User: The target is a bacterial cyclic nucleotide-binding domain-containing protein: MEKKKNSYWENIFEKNGKVQIKHSIILKKVPIFSDLKKSELREFERIIHQRRYKKDEVVFYEGEPGLGMYIIESGTIKIFKDYDNKLKEELATLFTGDFIGEMALLDESPRSATAVANEETKLIGVFRPDLFDLLEKKPRLGNKILLKLAQMIAERLRFNNVELQEIKLKLEKSGIIK

The starting design is a 73-residue minibinder: SAREIREEVEKELEELIETEKMSYAEAFEKLFTKYAEEIEEKAEKGENVSEEAFERLFGILAIFKAYRYKLNN

In silico complex, binder last:
């Protein structure tokens, strides 16, 4: 009997875009972590870094070395380019369930933008050294956490890929690109 | 190293696009699924994932995000 290839990973990229961004609050209610056992959640909570920020407090500046990614547990984050000058450019507003700073987790890149709390905000930090330690000490849990983080990031990239295809079609139709 | 692994992933991606006539999105999805399934199998067996496997999985995500950024600019 052949093994099925209908894994969750294949469904992330289904063409009709039925996969939606999860809106759950972090902790036990984050959907990608919802299937973890109580003991697994306790072990994962040992390695995350919970942080609180007041309105207008900077989480990190563009160009800073990063250690990892933050998931927004509650509150609102605004993303800026050129934050330190008069023409600071607001790039995005992110909400509960979103994440920021993933490039530092993915490939150790410096922060590509400045992140500022737009209200009282709680963040959950997930950092590369702690993930490697978990993978070494608790490989079954570590692998599961790694895959869930990868899933969360891939889902946002899939959503943005659909947007890019739409923009590309508009530009091709208008004759700006070939 | 992480750079060498990312270069290998980029080459594998390019080969899929050229030889299999896949779109960039299709090639990305295929490789991401392949790398994720390899790790999932190790997770089920309780085996360690190598740093190389970690870097391939996160590397393909980094590559796709960089591609998206270029399209927006």
């Amino acid at each position: 009997m052949e093994k099925k290839k209908n894994s969750y990973w294949e469904n992330i990229f289904e063409k009709n875009g039925k996969v939606q961004i999860k809106h759950s609050i972090i902790l036990k209610k984050v959907p990608i972590f919802s299937d973890l056992k109580k003991s697994e959640l306790r072990e994962f909570e040992r390695i995350i870094h919970q942080r609180r920020y007041k309105k207008d407090e900077v989480v990190f500046y563009e160009g800073e070395p990063g250690l990892g990614m933050y998931i927004i547990e509650s509150g609102t984050i605004k993303i800026f380019k050129d934050y330190d000058n008069k023409l600071k450019e607001e790039l995005a507003t992110l909400f509960t369930g979103d994440f920021i700073g993933e490039m530092a987790l993915l490939d150790e890149s410096p922060r590509s933008a400045t992140a500022v709390a737009n209200e009282e905000t709680k963040l959950i930090g997930v950092f590369r050294p702690d993930l490697f330690d978990l993978l070494e000490k608790k490989p079954r849990l570590g692998n599961k956490i790694l895959l869930k983080l990868a899933q969360m990031i891939a889902e946002r990239l899939r959503f943005n890929n659909v947007e890019l295809q739409e923009i590309k079609l508009k530009l091709e139709k208008s004759g700006i690109i070939k | 190293s992480a750079r060498e692994i990312r270069e290998e992933v980029e080459k594998e991606l390019e080969e899929l696009i050229e030889t299999e006539k896949m779109s960039y999105a299709e090639a990305f999805e295929k490789l991401f699924t392949k790398y994720a399934e390899e790790i999932e199998e190790k997770a089920e067996k309780g085996e360690n994932v190598s740093e190389e496997a970690f870097e391939r999985l996160f590397g393909i995500l980094a590559i796709f995000k960089a591609y998206r950024y270029k399209l927006n600019n």

Where does it sit?

Reply: Mainly its second and third helices cover a helical, largely hydrophobic target surface including Leu106, Phe132, Leu146, Ala150 and Leu157, bordered by charged Glu102, Asp107 and Arg128. All structures and binding effects here are model predictions, with no assay behind them. Substituted residues are always the binder's, and the partners they touch are the target's.

User: Glu29 touches Phe13, Glu44 grazes Arg140, and Asn48 meets Pro139. Does Glu29→Trp/Glu44→Asp/Asn48→Tyr enhance affinity over the start?

Reply: No, predicted affinity is diminished. The binder docks differently, with Trp29 against Ala150 and Ile167, Asp44 salt-bridging Arg140, and Tyr48 hydrogen-bonding Glu136. These gains apparently don't compensate for the rearrangement.

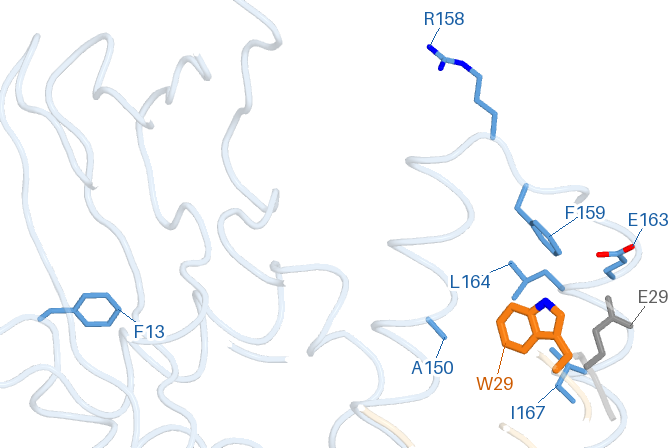
Glu29→Trp with target Phe13, Ala150 and Ile167; close-ups show old side chains gray, new ones orange and target residues blue. The close-ups each come from a single predicted structure, whose polar contacts are dashed; the description keeps to bonds found in a majority of the models.

User: Quick question: does Lys30→Tyr/Phe54→Trp/Ile60→Leu help? Only Phe54 has steady partners: Leu131, Phe132, Leu135 and Leu146.

Reply: No, modelled binding is worse. Trp54 loses Leu131 and reaches Pro139, Gly142 and Asn143 in a shifted pose. Tyr30 and Leu60 make no lasting contact, but could still contribute to the shift.

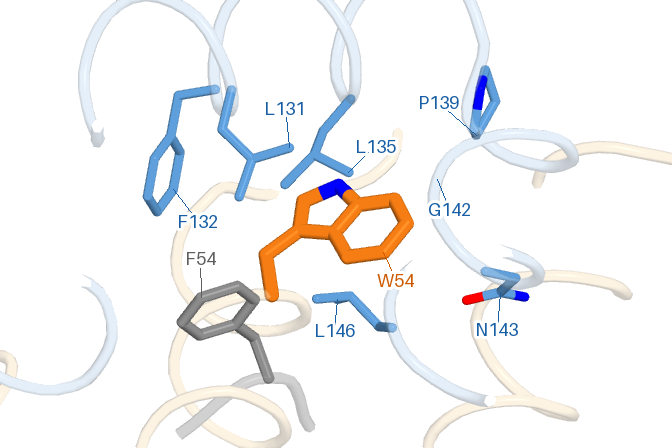
Phe54→Trp with target Phe132, Leu135 and Leu146.

User: Is the binder improved by Phe32→Met/Gly46→Glu/Phe54→Met/Leu61→Met? Phe32 touches Trp9, Phe13, Ala150 and Ala154; Gly46 skims Pro139 and Arg140; Phe54 lies against Phe132; Leu61 meets Leu106 and Ile153.

Reply: It appears not; predicted binding worsens sharply, and no reliable complex emerges. Flexible methionines may fill this surface less well than rings and branched leucine.

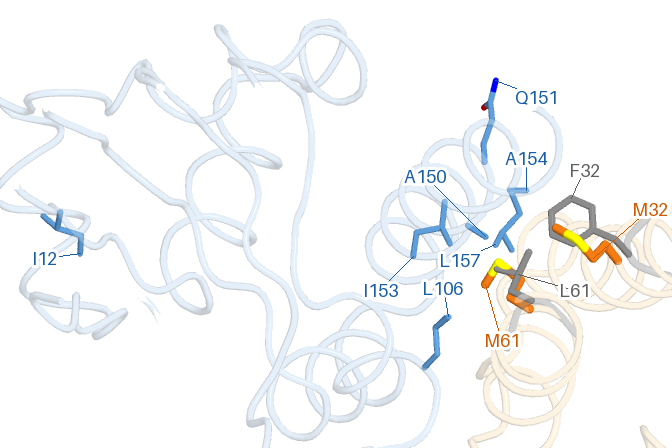
Leu61→Met and Phe32→Met with target Leu106, Ala150 and Ala154.

User: Assume Phe32→Ser/Ile39→Tyr/Phe58→Met. Besides Phe32's patch, this involves Asn143 and Leu147 at Ile39, and Leu105, Leu106, Leu146 and Ala150 at Phe58. Does binding drop?

Reply: Yes, it's predicted to drop steeply, leaving the placement uncertain. Removing both phenyl rings probably strips away much hydrophobic contact.

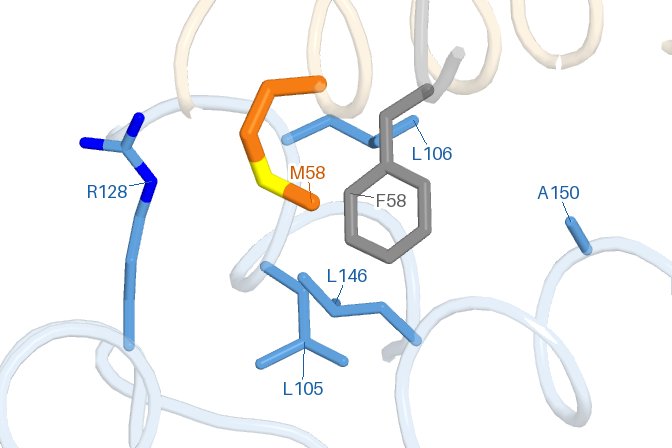
Phe58→Met with target Leu105, Leu106 and Leu146.

User: Evaluate Ile39→Thr/Glu44→Gly/Glu55→Arg/Ala62→Val. Ile39 touches Leu147, Glu44 grazes Arg140, Glu55 salt-bridges Arg128, and Ala62 meets Leu106 and Asp107.

Reply: It probably underperforms the start badly, with no dependable docking. Arg55 would face another positive charge, one plausible cause among several.

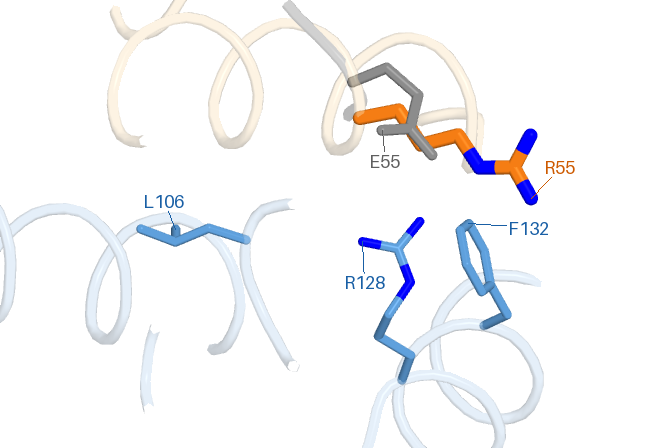
Glu55→Arg, laid onto the earlier design's pose, with target Arg128 and Phe132.

User: Ala36 touches Trp9, Glu51 Phe132, and Leu71 Leu164, while Lys65 salt-bridges Glu102. Does Ala36→Leu/Glu51→Val/Lys65→Arg/Leu71→Ala enhance affinity?

Reply: No, computed affinity is comparable, so the start remains the current lead. The pose shifts: Leu36 meets Leu147, Val51 keeps Phe132, and Ala71 reaches Ile167 and Lys170. Arg65 retains the salt bridge, suggesting either positive residue serves.

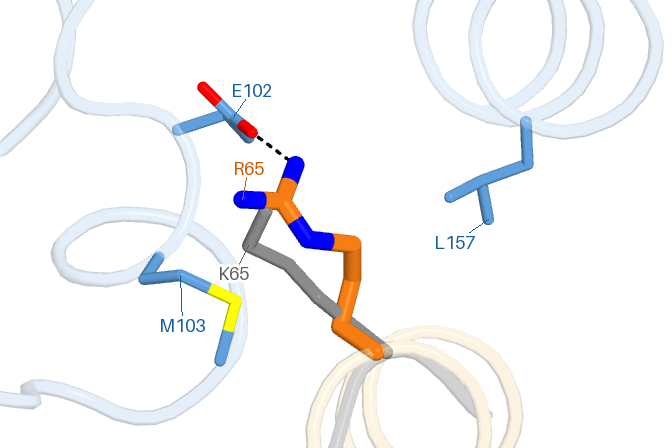
Lys65→Arg with target Glu102, Met103 and Leu157.

User: Does Ala36→Val/Ile39→Asn/Phe58→Tyr make it bind better? The originals touch Trp9, Leu147 and the leucines around Leu106, respectively.

Reply: No, predicted binding is far worse, with no trustworthy arrangement. Asn39 and the Tyr58 hydroxyl would bring polar groups against leucines, which is probably costly.

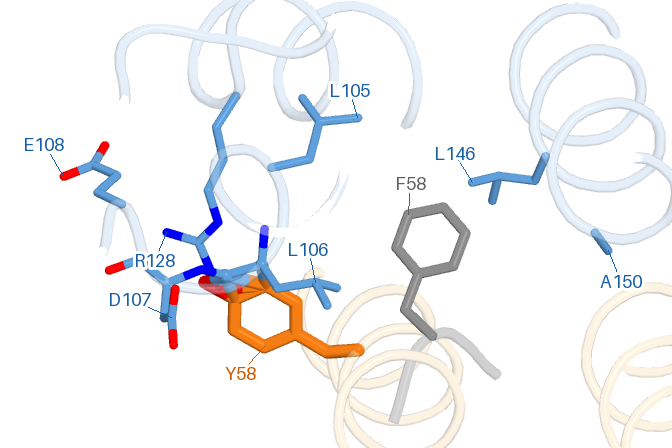
Phe58→Tyr with target Leu105, Leu106 and Leu146.

User: Is it improved by Glu40→Asn/Asn48→Lys/Glu51→Lys/Phe54→Trp? Glu40 hydrogen-bonds Trp9 and touches Leu147, Asn48 meets Pro139, and Glu51 and Phe54 share Phe132.

Reply: It appears so; predicted binding rises, and this becomes the current lead. Asn40 only brushes Leu147, Lys48 salt-bridges Glu136, Lys51 keeps Phe132, and Trp54 spans Phe132, Leu135, Asn143, Leu146 and Leu147. The broader ring and new charge pair may help, though Trp54 also appeared in a losing variant, so context seems to matter.

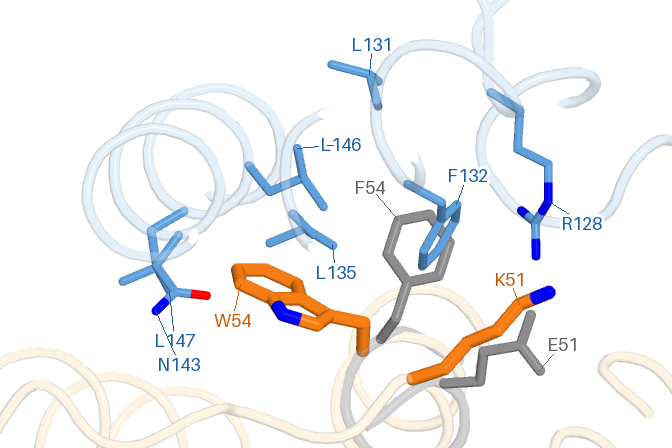
Phe54→Trp and Glu51→Lys with target Phe132, Leu135 and Leu147.

User: Assume Glu26→Leu/Ile63→Leu/Arg68→Lys in this lead. Only Arg68 has a steady partner, Asn160. Does binding drop?

Reply: Yes, it's predicted to drop heavily. The binder shifts, Lys68 meets Leu157 instead, Leu26 grazes Arg158, and Leu63 finds no partner. Binder Phe32 loses Ala154 and Ile39 loses Leu147, which may explain part of the cost.

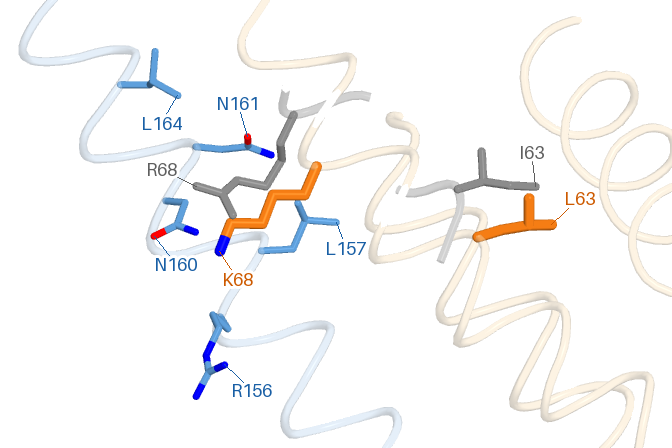
Arg68→Lys and Ile63→Leu with target Leu157, Asn160 and Asn161.

User: Evaluate Glu29→Gln/Phe32→Trp/Leu61→Ser/Ala62→Met. Glu29 now salt-bridges Arg158, Phe32 touches Ala154 and Arg158, and Leu61 and Ala62 share Leu106.

Reply: It probably falls far below the current lead, and its position is unresolved. Gln29 gives up a charge pair, while Ser61 likely leaves a hydrophobic gap.

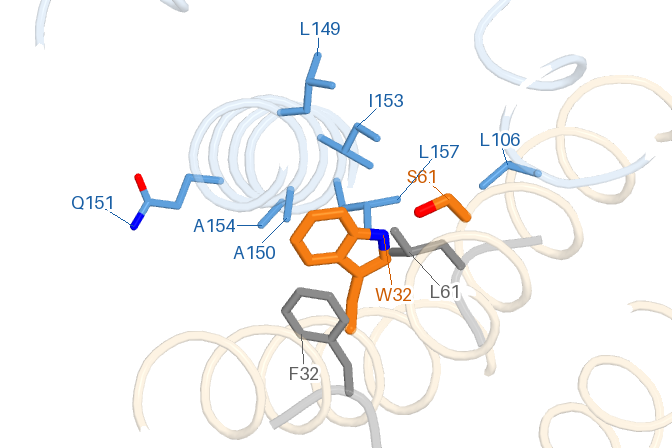
Phe32→Trp and Leu61→Ser with target Leu106, Ile153 and Ala154.

User: Ala2 skims Arg128, Ala62 meets Leu106 and Asp107, and Phe64 touches Leu157. Does Ala2→Arg/Ala62→Ser/Phe64→Tyr enhance affinity?

Reply: Yes, predicted affinity is enhanced, making this the current lead. Arg2 salt-bridges Glu108, despite nearing positive Arg128. Ser62 keeps Leu106 and hydrogen-bonds Asp107, and Tyr64 stays on Leu157. Polar partners for this acidic target loop plausibly help, though no substitution is isolated.

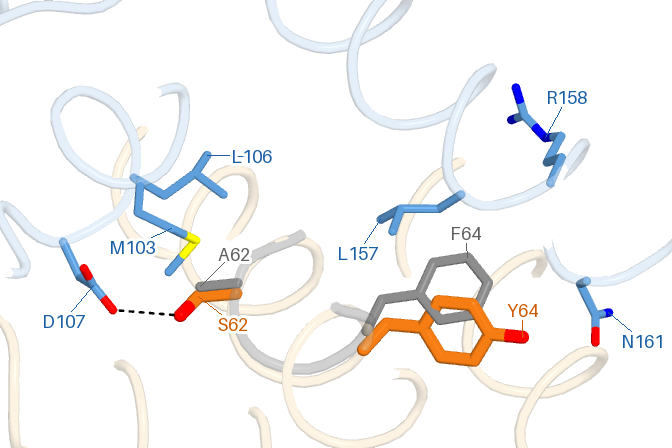
Ala62→Ser and Phe64→Tyr with target Leu106, Asp107 and Leu157.

User: Does Glu55→Asn/Leu57→Tyr/Tyr64→Phe improve binding? Glu55 pairs with Arg128, Leu57 touches Ala150, and Tyr64 rests on Leu157.

Reply: No, modelled binding is much worse, with no credible docking. Phe64 served in earlier leads, so the lost salt bridge or crowding by Tyr57 seems likelier.

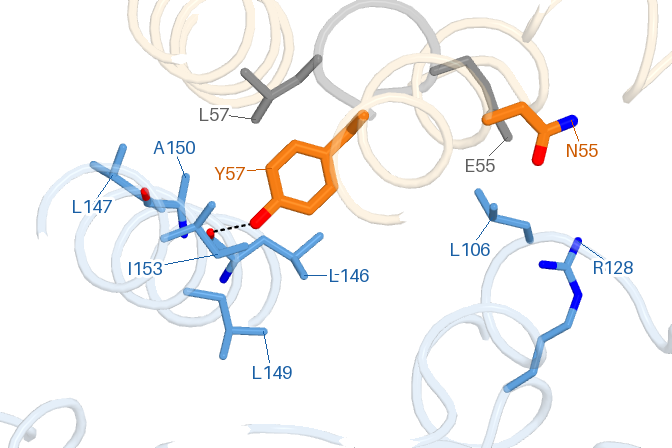
Leu57→Tyr and Glu55→Asn with target Arg128 and Ala150.

User: Is it improved by Ala36→Val/Phe58→Met/Arg68→Thr? Ala36 brushes Leu147; Phe58 touches Leu105, Leu106, Phe132 and Leu146; Arg68 hydrogen-bonds Leu157's backbone and meets Asn160 and Asn161.

Reply: It appears not; predicted binding worsens. Val36 gains firmer contact with Leu147, but Met58 loses Leu105 and Phe132, and Thr68 only skims Asn161 and Leu164. Both seem too small to replace the originals.

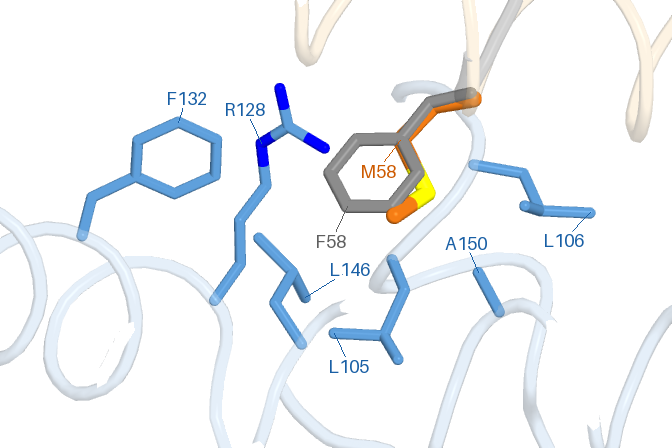
Phe58→Met with target Leu105, Leu106, Phe132 and Leu146.

User: Assume Arg2→Asn/Ala43→Leu/Leu71→Trp. Arg2 pairs with Glu108, Ala43 touches Asn143, and Leu71 has no steady partner. Does binding drop?

Reply: Yes, a drop is predicted. Asn2 loses the salt bridge, Leu43 meets Pro139 and Arg140, and Trp71 finds Asn160. The added bulk may drive the accompanying shift, which takes binder Ile39 and Trp54 off Leu147.

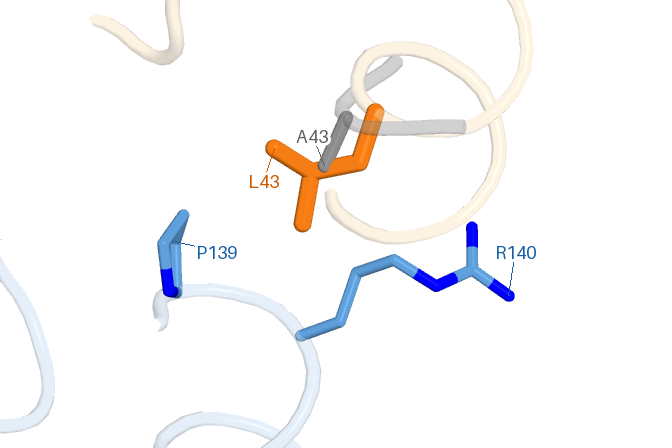
Ala43→Leu with target Pro139 and Arg140, the old binder laid onto the new pose.

User: Evaluate Val49→Leu/Phe58→Tyr/Lys65→Ile/Arg68→Tyr. Val49 grazes Asn143, Phe58 sits among leucines, Lys65 pairs with Glu102, and Arg68 bonds to Leu157's backbone.

Reply: It probably underperforms the current lead greatly, and cannot be placed reliably. Ile65 cannot form the salt bridge, and Tyr58 again brings a hydroxyl into nonpolar surroundings.

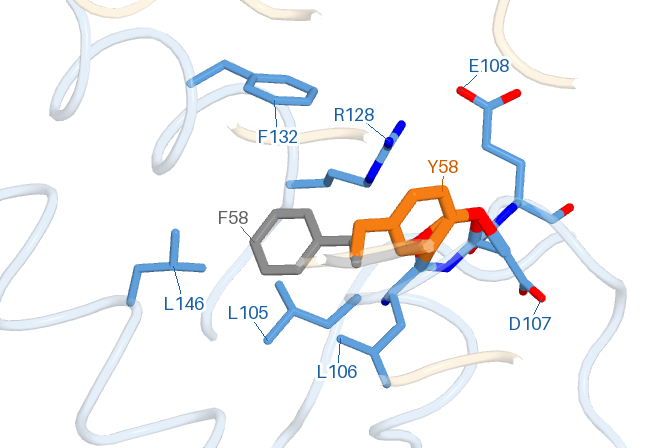
Phe58→Tyr with target Leu105, Leu106 and Phe132.

User: Glu29 pairs with Arg158, Ile39 touches Leu147, and Tyr64 meets Leu157. Does Glu29→Asp/Ile39→Leu/Tyr64→Gln enhance affinity?

Reply: No, computed affinity is diminished. Asp29 keeps the salt bridge and Gln64 keeps Leu157, but Leu39 only brushes Leu147, and binder Lys65 nears positive Arg156. Looser hydrophobic contact may be responsible.

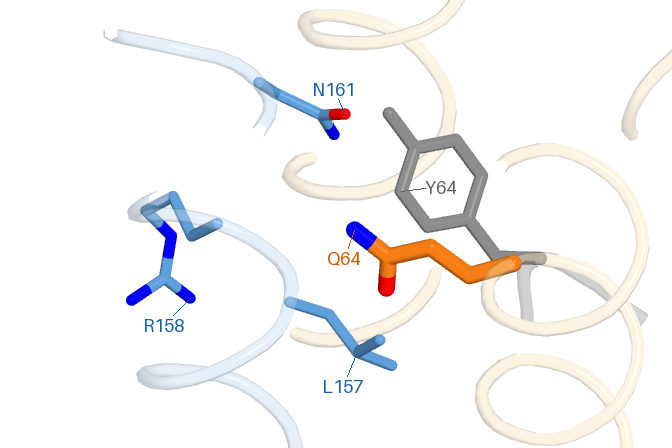
Tyr64→Gln with target Leu157, Arg158 and Asn161.

User: Does Ala43→Gln/Leu57→Trp/Lys65→Phe/Arg68→Leu make it bind better? The originals engage Asn143, Ala150, Glu102 and Leu157's backbone, respectively.

Reply: No, predicted binding is far worse, without a dependable complex. Phe65 and Leu68 cannot make the old polar bonds, and Trp57 may crowd Ala150.

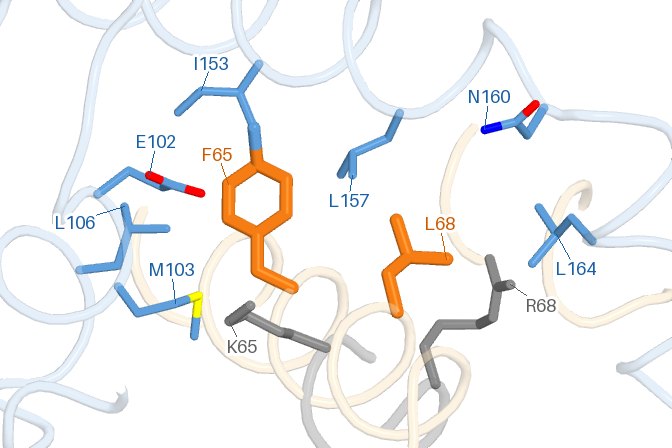
Lys65→Phe and Arg68→Leu with target Glu102, Leu157 and Asn160.

User: Which design is best overall, and what does this target want?

Reply: The best carries Ala2→Arg/Glu40→Asn/Asn48→Lys/Glu51→Lys/Phe54→Trp/Ala62→Ser/Phe64→Tyr. It is predicted to bind far better than the start, with a confidently modelled interface: SRREIREEVEKELEELIETEKMSYAEAFEKLFTKYAEEINEKAEKGEKVSKEAWERLFGILSIYKAYRYKLNN

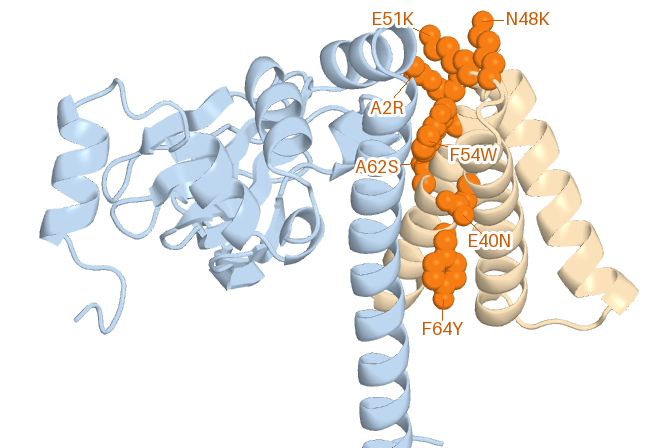
The final complex, target pale blue and binder pale orange, with side chains that differ from the start as orange spheres.

Substitutions always came in groups, so each preference is an inference. The predictions favor a hydrophobic center on the binder: Phe32 over target Ala150 and Ala154, Ile39 against Leu147, a large aromatic at 54 by Phe132, Phe58 among the leucines, leucines at 57 and 61, and a ring at 64 against Leu157.

Around it, they favor matched polar partners: binder Arg2 for target Glu108, Glu29 for Arg158, Glu55 for Arg128, small Ser62 for Asp107, lysine or arginine at 65 for Glu102, and Arg68 for Leu157's backbone. They disfavor polar groups or methionine in the center, extra bulk at 43 and 57, and losing the charges at 55, 65 and 68.